Side-chain changes in a nanobody against a heavy-metal chelation domain-containing protein

The target, from Pelotomaculum propionicicum, has the sequence: MPVGQLAKHIKSWNFFDAAIGLAAINSVINTPERIKQLSGIAASDHKQISVFDYFADMIKGKNVAVIGHFPGLEKLAESCQLSILDRLPKAGDYPDPACEYILPTQDFVFITASTLVNKTLPRLLELSRNAFTVLWGPSTPMTPVLFNYGIDMLYGTVVVAQQSTRQSVEEGGTRSTFEQVSAYKVSLETNKRVKIF

The starting binder, a 119-residue nanobody, has the sequence: QVKLQESGGGLVQPGESLTLSCAVSVRISDLKRAGWYRQAPGKQREMVASINRVDMTYYLDSVKGRFTVSRDNTKNTVKLQMNSLKPEDTAIYYCNADLLRDGPIVDYWGQGTQVTVSS

Here is the predicted structure of the unmutated complex.
């Protein structure tokens, strides 16, 4: 399935079916090889910090909106004008009415990827057109197609399986091989994307 | 229609500097991203430098450290400062910008300005 068709399918699904579809789609596109191809560096070489720590210096003194539920965000309110809009709209619903008044005046808008499943993302992006907009979370599809809809940055997760070998130094030491599964935070920015002519 | 107009190209000697300007017909704050591409004869167009609306910048490896992209909100321009120019920098340089409109982002290009560095 072409990546552009994939994005359209995500937008057209109801909340539950789209969430199931999103996980399946991400299992195909959020791979270590594809992230290296798109970003130019391995998944493990991306900064391994929260998206909010990534932007910590840039958001100081700014109007910042976060759409989604993210425990521990309260520390950001110490450095910026933080608005948290943490309700997930139902399929076919409009965004939280507060979004209509808050988002147009924001410098930064962080949107949870779960908004892909409820068809409200297009409206949220329209309201956020004057802000730097980040789609983030472990379910974020890491595809440049989303940049065509006003998203400036994708901040998601890629799982890498590696084999490791270690030897016990305790009495009777043993050598063992095990599979180590790591979840790496990865980002794609529209600024790094090469235009296709 | 959004219009981009480049200026500042010309003929220079190796090691010299040029500043390219791109006049933008919309407010600079309305751009999601702006940047500079170049195309030498017989080669593919390549990104040289870009800047987004929060001033994060990206550069082609071969120009990093020599070129600086910037936005000037008061003059409504995007600039490319090109220092320590080399013959391999000879190309047509194009201004490019992305805007958010109703619907998908729309991509705009200038007509280009020639930069020639004598060999």
């Amino acid at each position: 399935m072409p990546v552009g068709q994939l994005a359209k399918h995500i937008k057209s699904w109801n909340f539950f079916d789209a969430a199931i579809g999103l996980a399946a789609i991400n299992s195909v596109i959020n791979t270590p090889e594809r992230i290296k191809q798109l970003s130019g560096i391995a998944a493990s070489d991306h900064k391994q910090i929260s998206v909010f720590d990534y932007f910590a210096d840039m958001i100081k003194g700014k109007n910042v909106a976060v759409i989604g539920h993210f425990p521990g965000l309260e520390k950001l309110a110490e450095s910026c004008q933080l608005s948290i809009l943490d309700r997930l709209p139902k399929a076919g619903d409009y965004p939280d009415p507060a979004c209509e008044y808050i988002l147009p005046t924001q410098d930064f808008v962080f949107i949870t990827a779960s908004t892909l499943v409820n068809k409200t993302l297009p409206r949220l992006l329209e309201l956020s057109r004057n802000a730097f907009t980040v789609l983030w979370g472990p379910s974020t599809p890491m595809t440049p197609v989303l940049f065509n809809y006003g998203i400036d940055m994708l901040y998601g997760t890629v799982v890498v399986a590696q084999q490791s070998t270690r030897q016990s130094v305790e009495e009777g030491g043993t050598r063992s091989t095990f599979e180590q599964v790591s979840a790496y935070k990865v980002s794609l920015e529209t600024n790094k994307r090469v235009k296709i002519f | 229609q959004v219009k981009l107009q480049e200026s500042g190209g010309g003929l220079v000697q190796p090691g010299e500097s040029l500043t390219l300007s791109c006049a933008v017909s919309v407010r600079i704050s309305d751009l999601k991203r702006a940047g500079w591409y170049r195309q030498a004869p017989g080669k593919q167009r390549e990104m040289v430098a870009s800047i987004n609306r929060v001033d994060m910048t990206y550069y082609l490896d071969s120009v990093k450290g020599r070129f600086t992209v910037s936005r000037d909100n008061t003059k409504n321009t995007v600039k490319l400062q090109m220092n320590s120019l080399k013959p391999e920098d000879t190309a047509i340089y194009y201004c490019n910008a992305d805007l958010l409109r109703d619907g998908p982002i729309v991509d705009y290009w200038g007509q280009g300005t020639q930069v020639t560095v004598s060999s």

The target site combines a hydrophobic patch (Tyr54, Met58, Phe108, Phe132), loops around Asn130 and Gly150, and a largely polar, lysine-bearing stretch from Glu189 to Phe197. The binder meets it with all three complementarity-determining regions (CDRs) and part of its framework. Numbering is sequential along each chain and follows no antibody scheme. All structures and outcomes here are model predictions, untested by experiment. Each variant is made from, and compared with, the best design so far, called the parent.

1. If the binder undergoes Asp107Arg in CDR3, its complex with the target is predicted to form about as readily. The aspartate makes a salt bridge with target Lys195, whereas the arginine finds no lasting partner. The pose shifts and binder Arg33 pairs with target Asp152, which may offset the loss. The parent is kept.

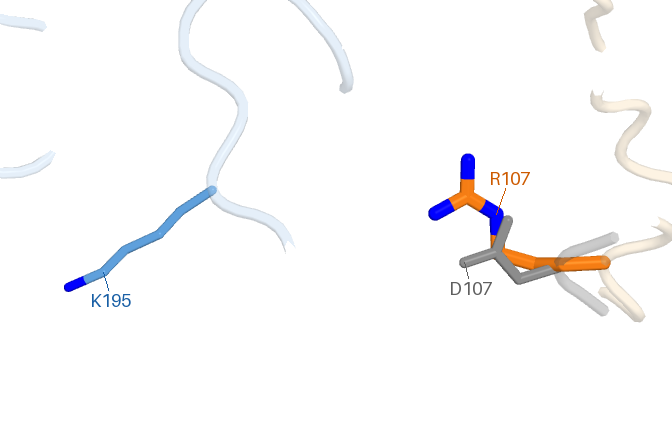
Asp107Arg near target Lys195, with the old side chain gray, the new one orange and target residues blue. In every panel, a dashed line is a polar contact in that particular model; the discussion ignores those that don't recur across predictions.

2. The Val54Gly variant, changed in CDR2, is set against the parent, and its predicted binding is far inferior. The valine rests against target Phe108 and Phe132; with glycine, the binder cannot be placed reliably. Removing the side chain probably leaves the aromatic patch uncovered and may also loosen the loop. The change is discarded.

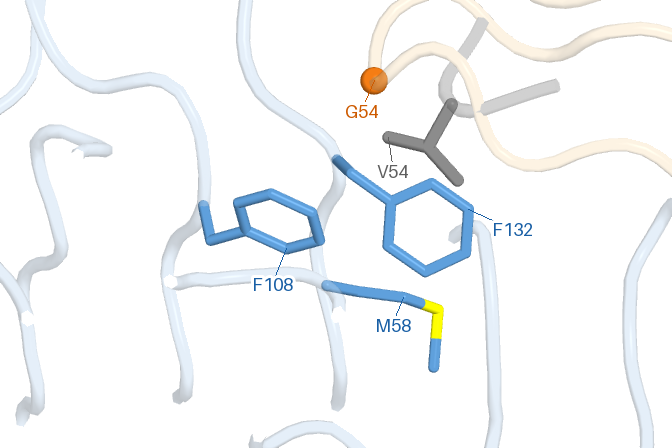
Val54Gly beside target Met58, Phe108 and Phe132.

3. In comparison to the parent, the binder carrying Tyr58Arg in CDR2 and Pro104Thr in CDR3 shows a large loss of predicted affinity. The tyrosine hydrogen-bonds to target Glu189 and lies along Asn191 and Lys192, while the proline only grazes target Asn148. The variant has no dependable binding geometry, so new contacts cannot be read, and neither change can be singled out. Both are dropped.

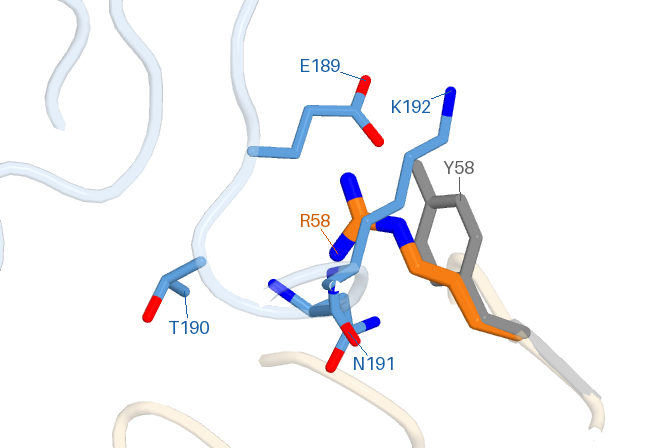
Tyr58Arg near target Glu189, Asn191 and Lys192, with the variant laid onto the parent's pose.

4. With Val54Ile and Met56His in CDR2, the complex is expected to form about as readily. Isoleucine preserves the valine's contacts with target Phe108 and Phe132. Histidine still touches target Met58, but exchanges the methionine's contact with Tyr54 and backbone bond to Asn191 for a hydrogen bond to Glu189. The pair seems tolerable because the phenylalanines stay covered, and the parent stands.

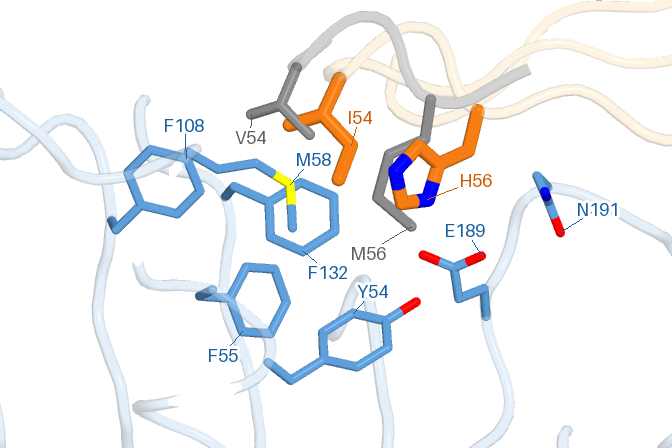
Val54Ile and Met56His among target Tyr54, Met58, Phe108, Phe132 and Glu189.

5. The Arg53Lys variant, also in CDR2, is set against the parent, and its modelled binding is superior. The arginine bonds to the backbone of target Arg129 and Asn130 and leans against Asn130, Ala131 and Phe132; lysine keeps only the bond to Asn130. Binder Met56 now reaches target Phe132, and binder Arg33 and Met47 touch target Thr190 and Lys192. The slimmer side chain may let its neighbours settle more closely. This variant becomes the parent.

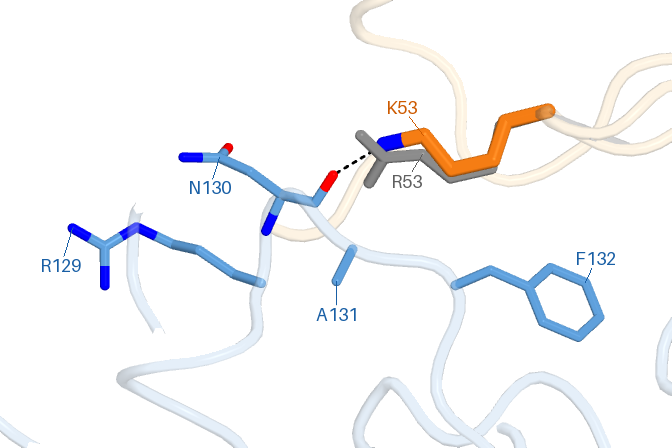
Arg53Lys beside target Arg129, Asn130, Ala131 and Phe132.

6. Relative to the new parent, the binder carrying Asp55Gly in CDR2 shows essentially no change in predicted affinity. Neither residue makes a persistent contact with the target, which probably explains why glycine is tolerated here, unlike at neighbouring position 54. Asp55 is retained.

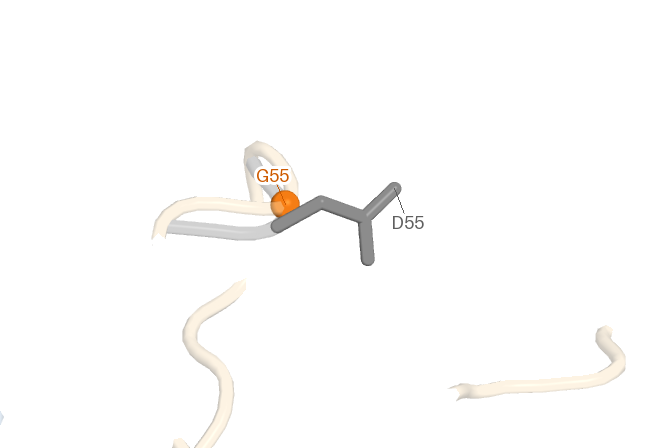
Asp55Gly, with no target residue close enough to be drawn.

7. If the binder undergoes Asp107Asn in CDR3, the complex is predicted to form about as readily. The neutral amide gives up the salt bridge to target Lys195, and binder Tyr37 also loses touch with that lysine. Since both neutralising and reversing the charge are tolerated, this bridge appears dispensable. The parent is unchanged.

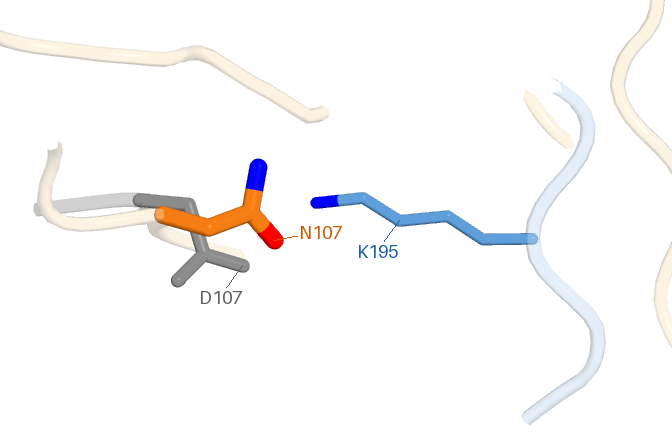
Asp107Asn near target Lys195.

8. The Asn52Met variant, in CDR2, is set against the parent, and its computed binding is inferior. Methionine keeps the asparagine's contacts with target Phe132 and Asn191 and extends to Asp152. However, binder Lys32 loses its packing against target Gly150, and binder Ser50 its bond to the Asn191 backbone. A longer, nonpolar chain beside a carboxylate may disturb this polar region. The change is rejected.

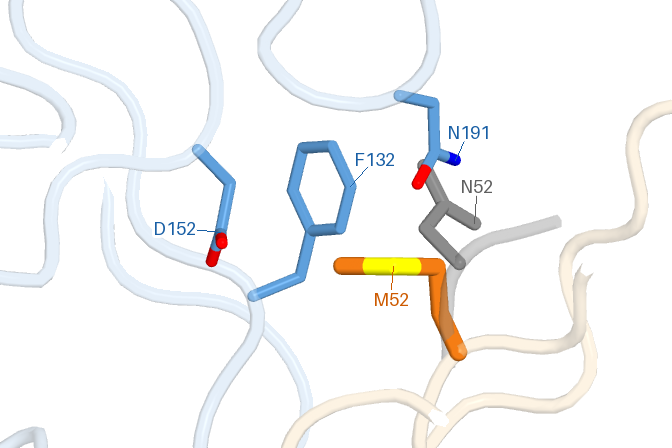
Asn52Met among target Phe132, Asp152 and Asn191.

9. Compared with the parent, the binder carrying Ser50Ala in CDR2 shows about the same predicted affinity. Alanine still touches target Asn191 but lacks the hydroxyl that bonds to its backbone. Binder Arg33 now bonds to that backbone instead, which may compensate. Ser50 stays.

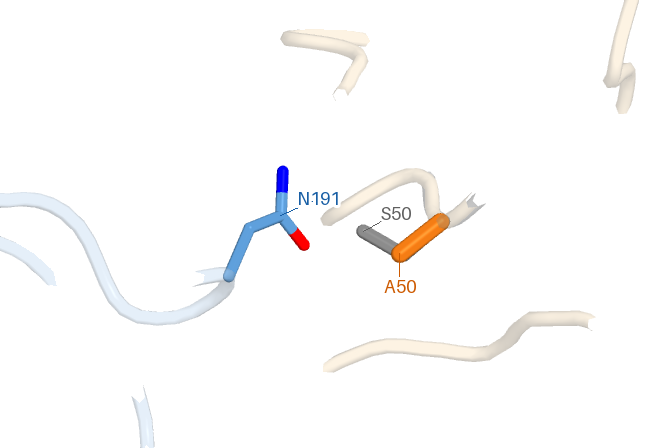
Ser50Ala beside target Asn191.

10. With Arg33Trp in CDR1, the complex is expected to form less readily. The arginine touches target Thr190 and sits near the like charge of Lys195; tryptophan removes that charge and contacts Thr190 and Lys192. New contacts appear elsewhere, but binder Asn52 parts from target Phe132 and Asn191, and binder Met56 loses its backbone bond to Asn191. The rigid ring may suit these polar surroundings poorly, and it is not carried forward.

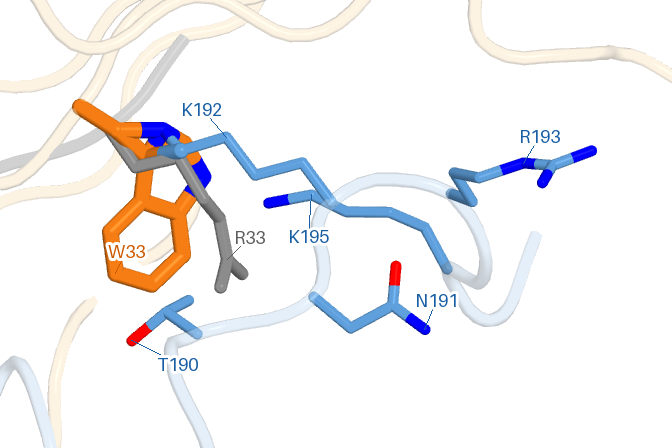
Arg33Trp near target Thr190, Lys192 and Lys195.

11. The Pro104Leu variant, in CDR3, is set against the parent, and its predicted binding is superior. Proline only brushes target Asn148 and Tyr149, whereas leucine sits against Tyr149, plausibly adding useful hydrophobic contact. Binder Lys32 also gains contact with target Arg129, and binder Lys53 with Asn130 and Ala131. The bonds from binder Ser50 and Met56 to target Asn191 disappear, suggesting that they are not essential. This variant becomes the parent.

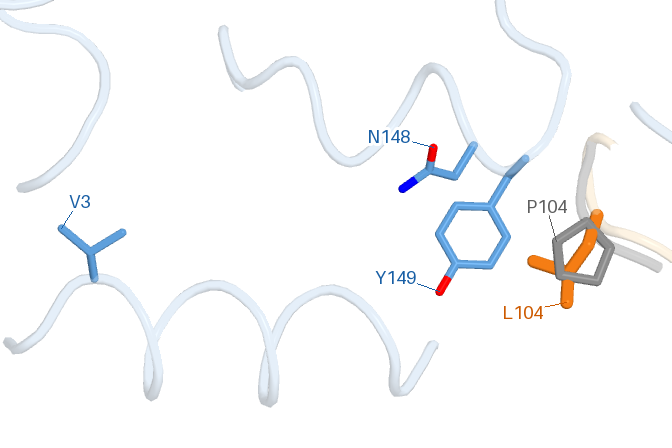
Pro104Leu beside target Asn148 and Tyr149.

12. In comparison to that parent, the binder carrying Ala34Leu in CDR1 and Asp98Glu in CDR3 shows a gain in predicted affinity. Position 34 has no stable target contact before or after. Asp98 forms salt bridges with target Lys192 and Lys195, and the longer glutamate pairs with Arg193 and Lys195, while binder Ile105 also comes against Arg193. Better reach into this basic stretch could help, as could an effect of leucine within the binder, but the two cannot be separated. Both pass into the new parent.

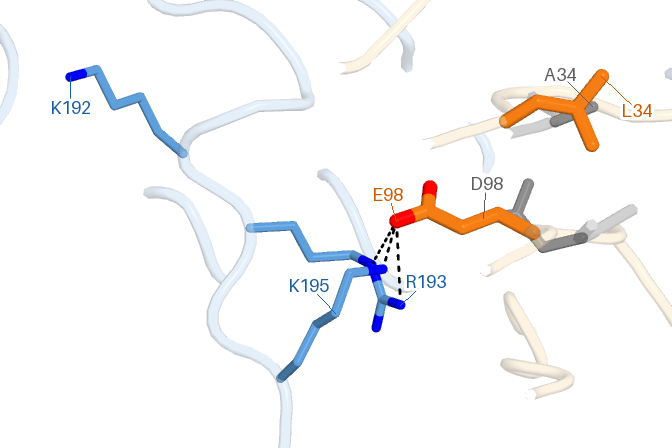
Ala34Leu and Asp98Glu, with target Lys192, Arg193 and Lys195.

13. If the binder undergoes Arg33Ile in CDR1, the complex is predicted to form less readily. Isoleucine keeps the contact with target Thr190, adds Asn191 and removes the like charge near Lys195, so the contacts do not explain the loss. Taken with the tryptophan variant, it suggests that a flexible, polar side chain fits here better than a hydrophobic one. Arg33 is kept.

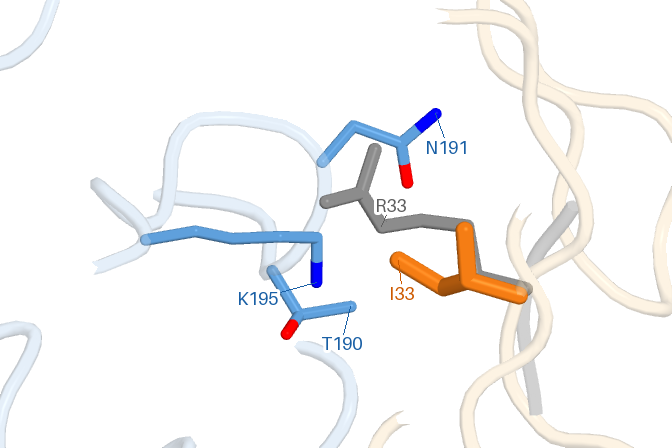
Arg33Ile near target Thr190, Asn191 and Lys195.

14. The Tyr58Ala variant, in CDR2, is set against the parent, and its modelled binding is practically indistinguishable. Alanine retains contact with target Asn191 but loses the hydrogen bond and packing with Glu189, which binder Met56 now touches. The ring thus seems dispensable in this parent, although that does not reveal whether arginine caused the loss in variant 3. Tyr58 remains.

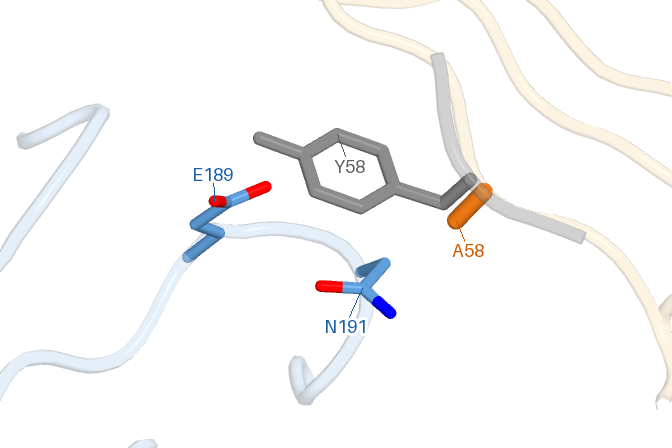
Tyr58Ala beside target Glu189 and Asn191.

15. Relative to the parent, the binder carrying Asp102Gly in CDR3 shows no appreciable change in computed affinity. The aspartate pairs with target Arg129 in the starting design, but has no regular partner in this parent, and glycine has none either. There is apparently little left to lose, and the parent stands.

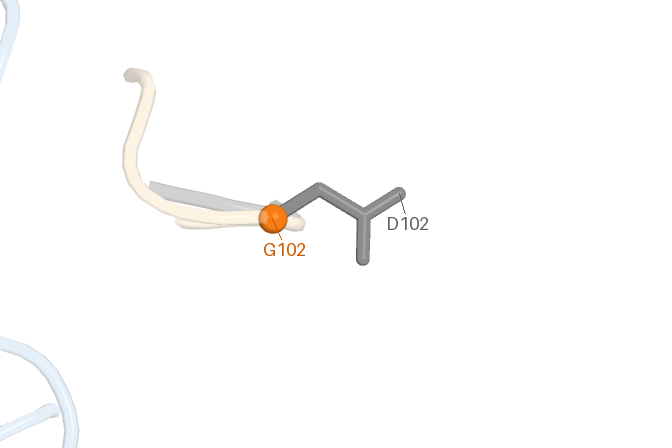
Asp102Gly, with no target residue close enough to be drawn.

16. With Arg101Glu in CDR3, the complex is expected to form about as readily. Neither side chain engages the target consistently, which probably explains why the charge can be reversed. Binder Val54 loses contact with target Met58 at no evident cost. The change is not adopted.

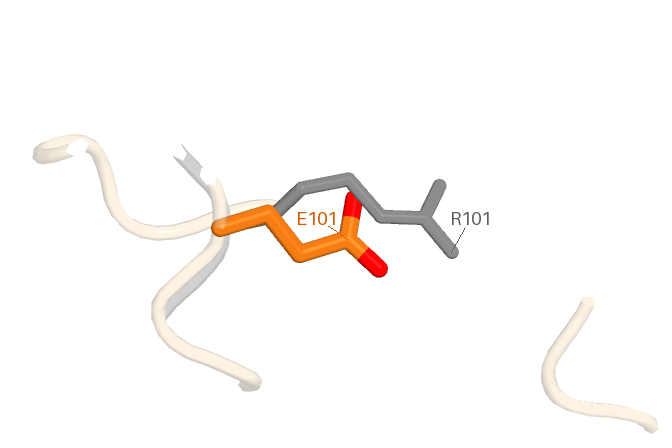
Arg101Glu, with no target residue close enough to be drawn.

The best design overall is variant 12, which carries Ala34Leu, Arg53Lys, Asp98Glu and Pro104Leu. It is predicted to bind far better than the starting design, with a confidently modelled interface. Its sequence is: QVKLQESGGGLVQPGESLTLSCAVSVRISDLKRLGWYRQAPGKQREMVASINKVDMTYYLDSVKGRFTVSRDNTKNTVKLQMNSLKPEDTAIYYCNAELLRDGLIVDYWGQGTQVTVSS

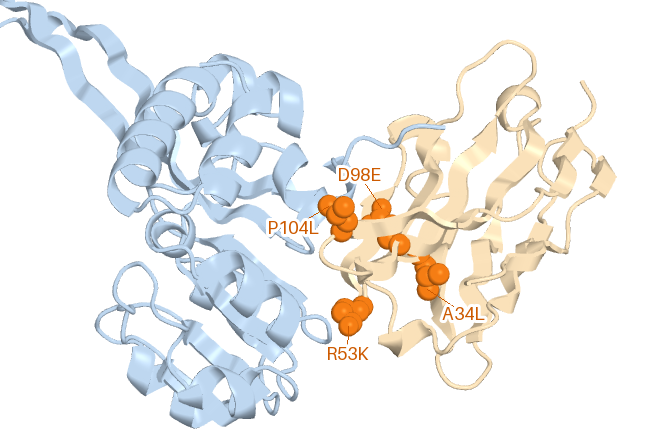
The final complex, with the target pale blue, the binder pale orange and the side chains that differ from the start as orange spheres.

Against this target, the predictions favor a branched hydrophobic side chain at binder position 54 to cover target Phe108 and Phe132, and leucine over proline at 104 against target Tyr149. They favor lysine over arginine at 53, bonded to the backbone of target Asn130, and glutamate at 98 facing target Arg193 and Lys195, though the latter is supported only together with Leu34. Other contacts persist from start to finish without being tested directly: binder Lys32 pairs with target Asp152, binder Ile105 bonds backbone to backbone with target Asn148, and framework Tyr37, Arg45 and Trp109 meet target Phe197.

Binder positions 50, 55, 58, 101, 102 and 107 tolerate the single changes tried, so a visible hydrogen bond or salt bridge need not contribute much to predicted affinity. The predictions argue against glycine at 54, methionine in place of Asn52, tryptophan or isoleucine in place of Arg33, and the combination of Arg58 with Thr104. Overall, they favor hydrophobic side chains against the target's aromatic rings, and polar ones where the binder meets target Asp152 and the stretch around Asn191.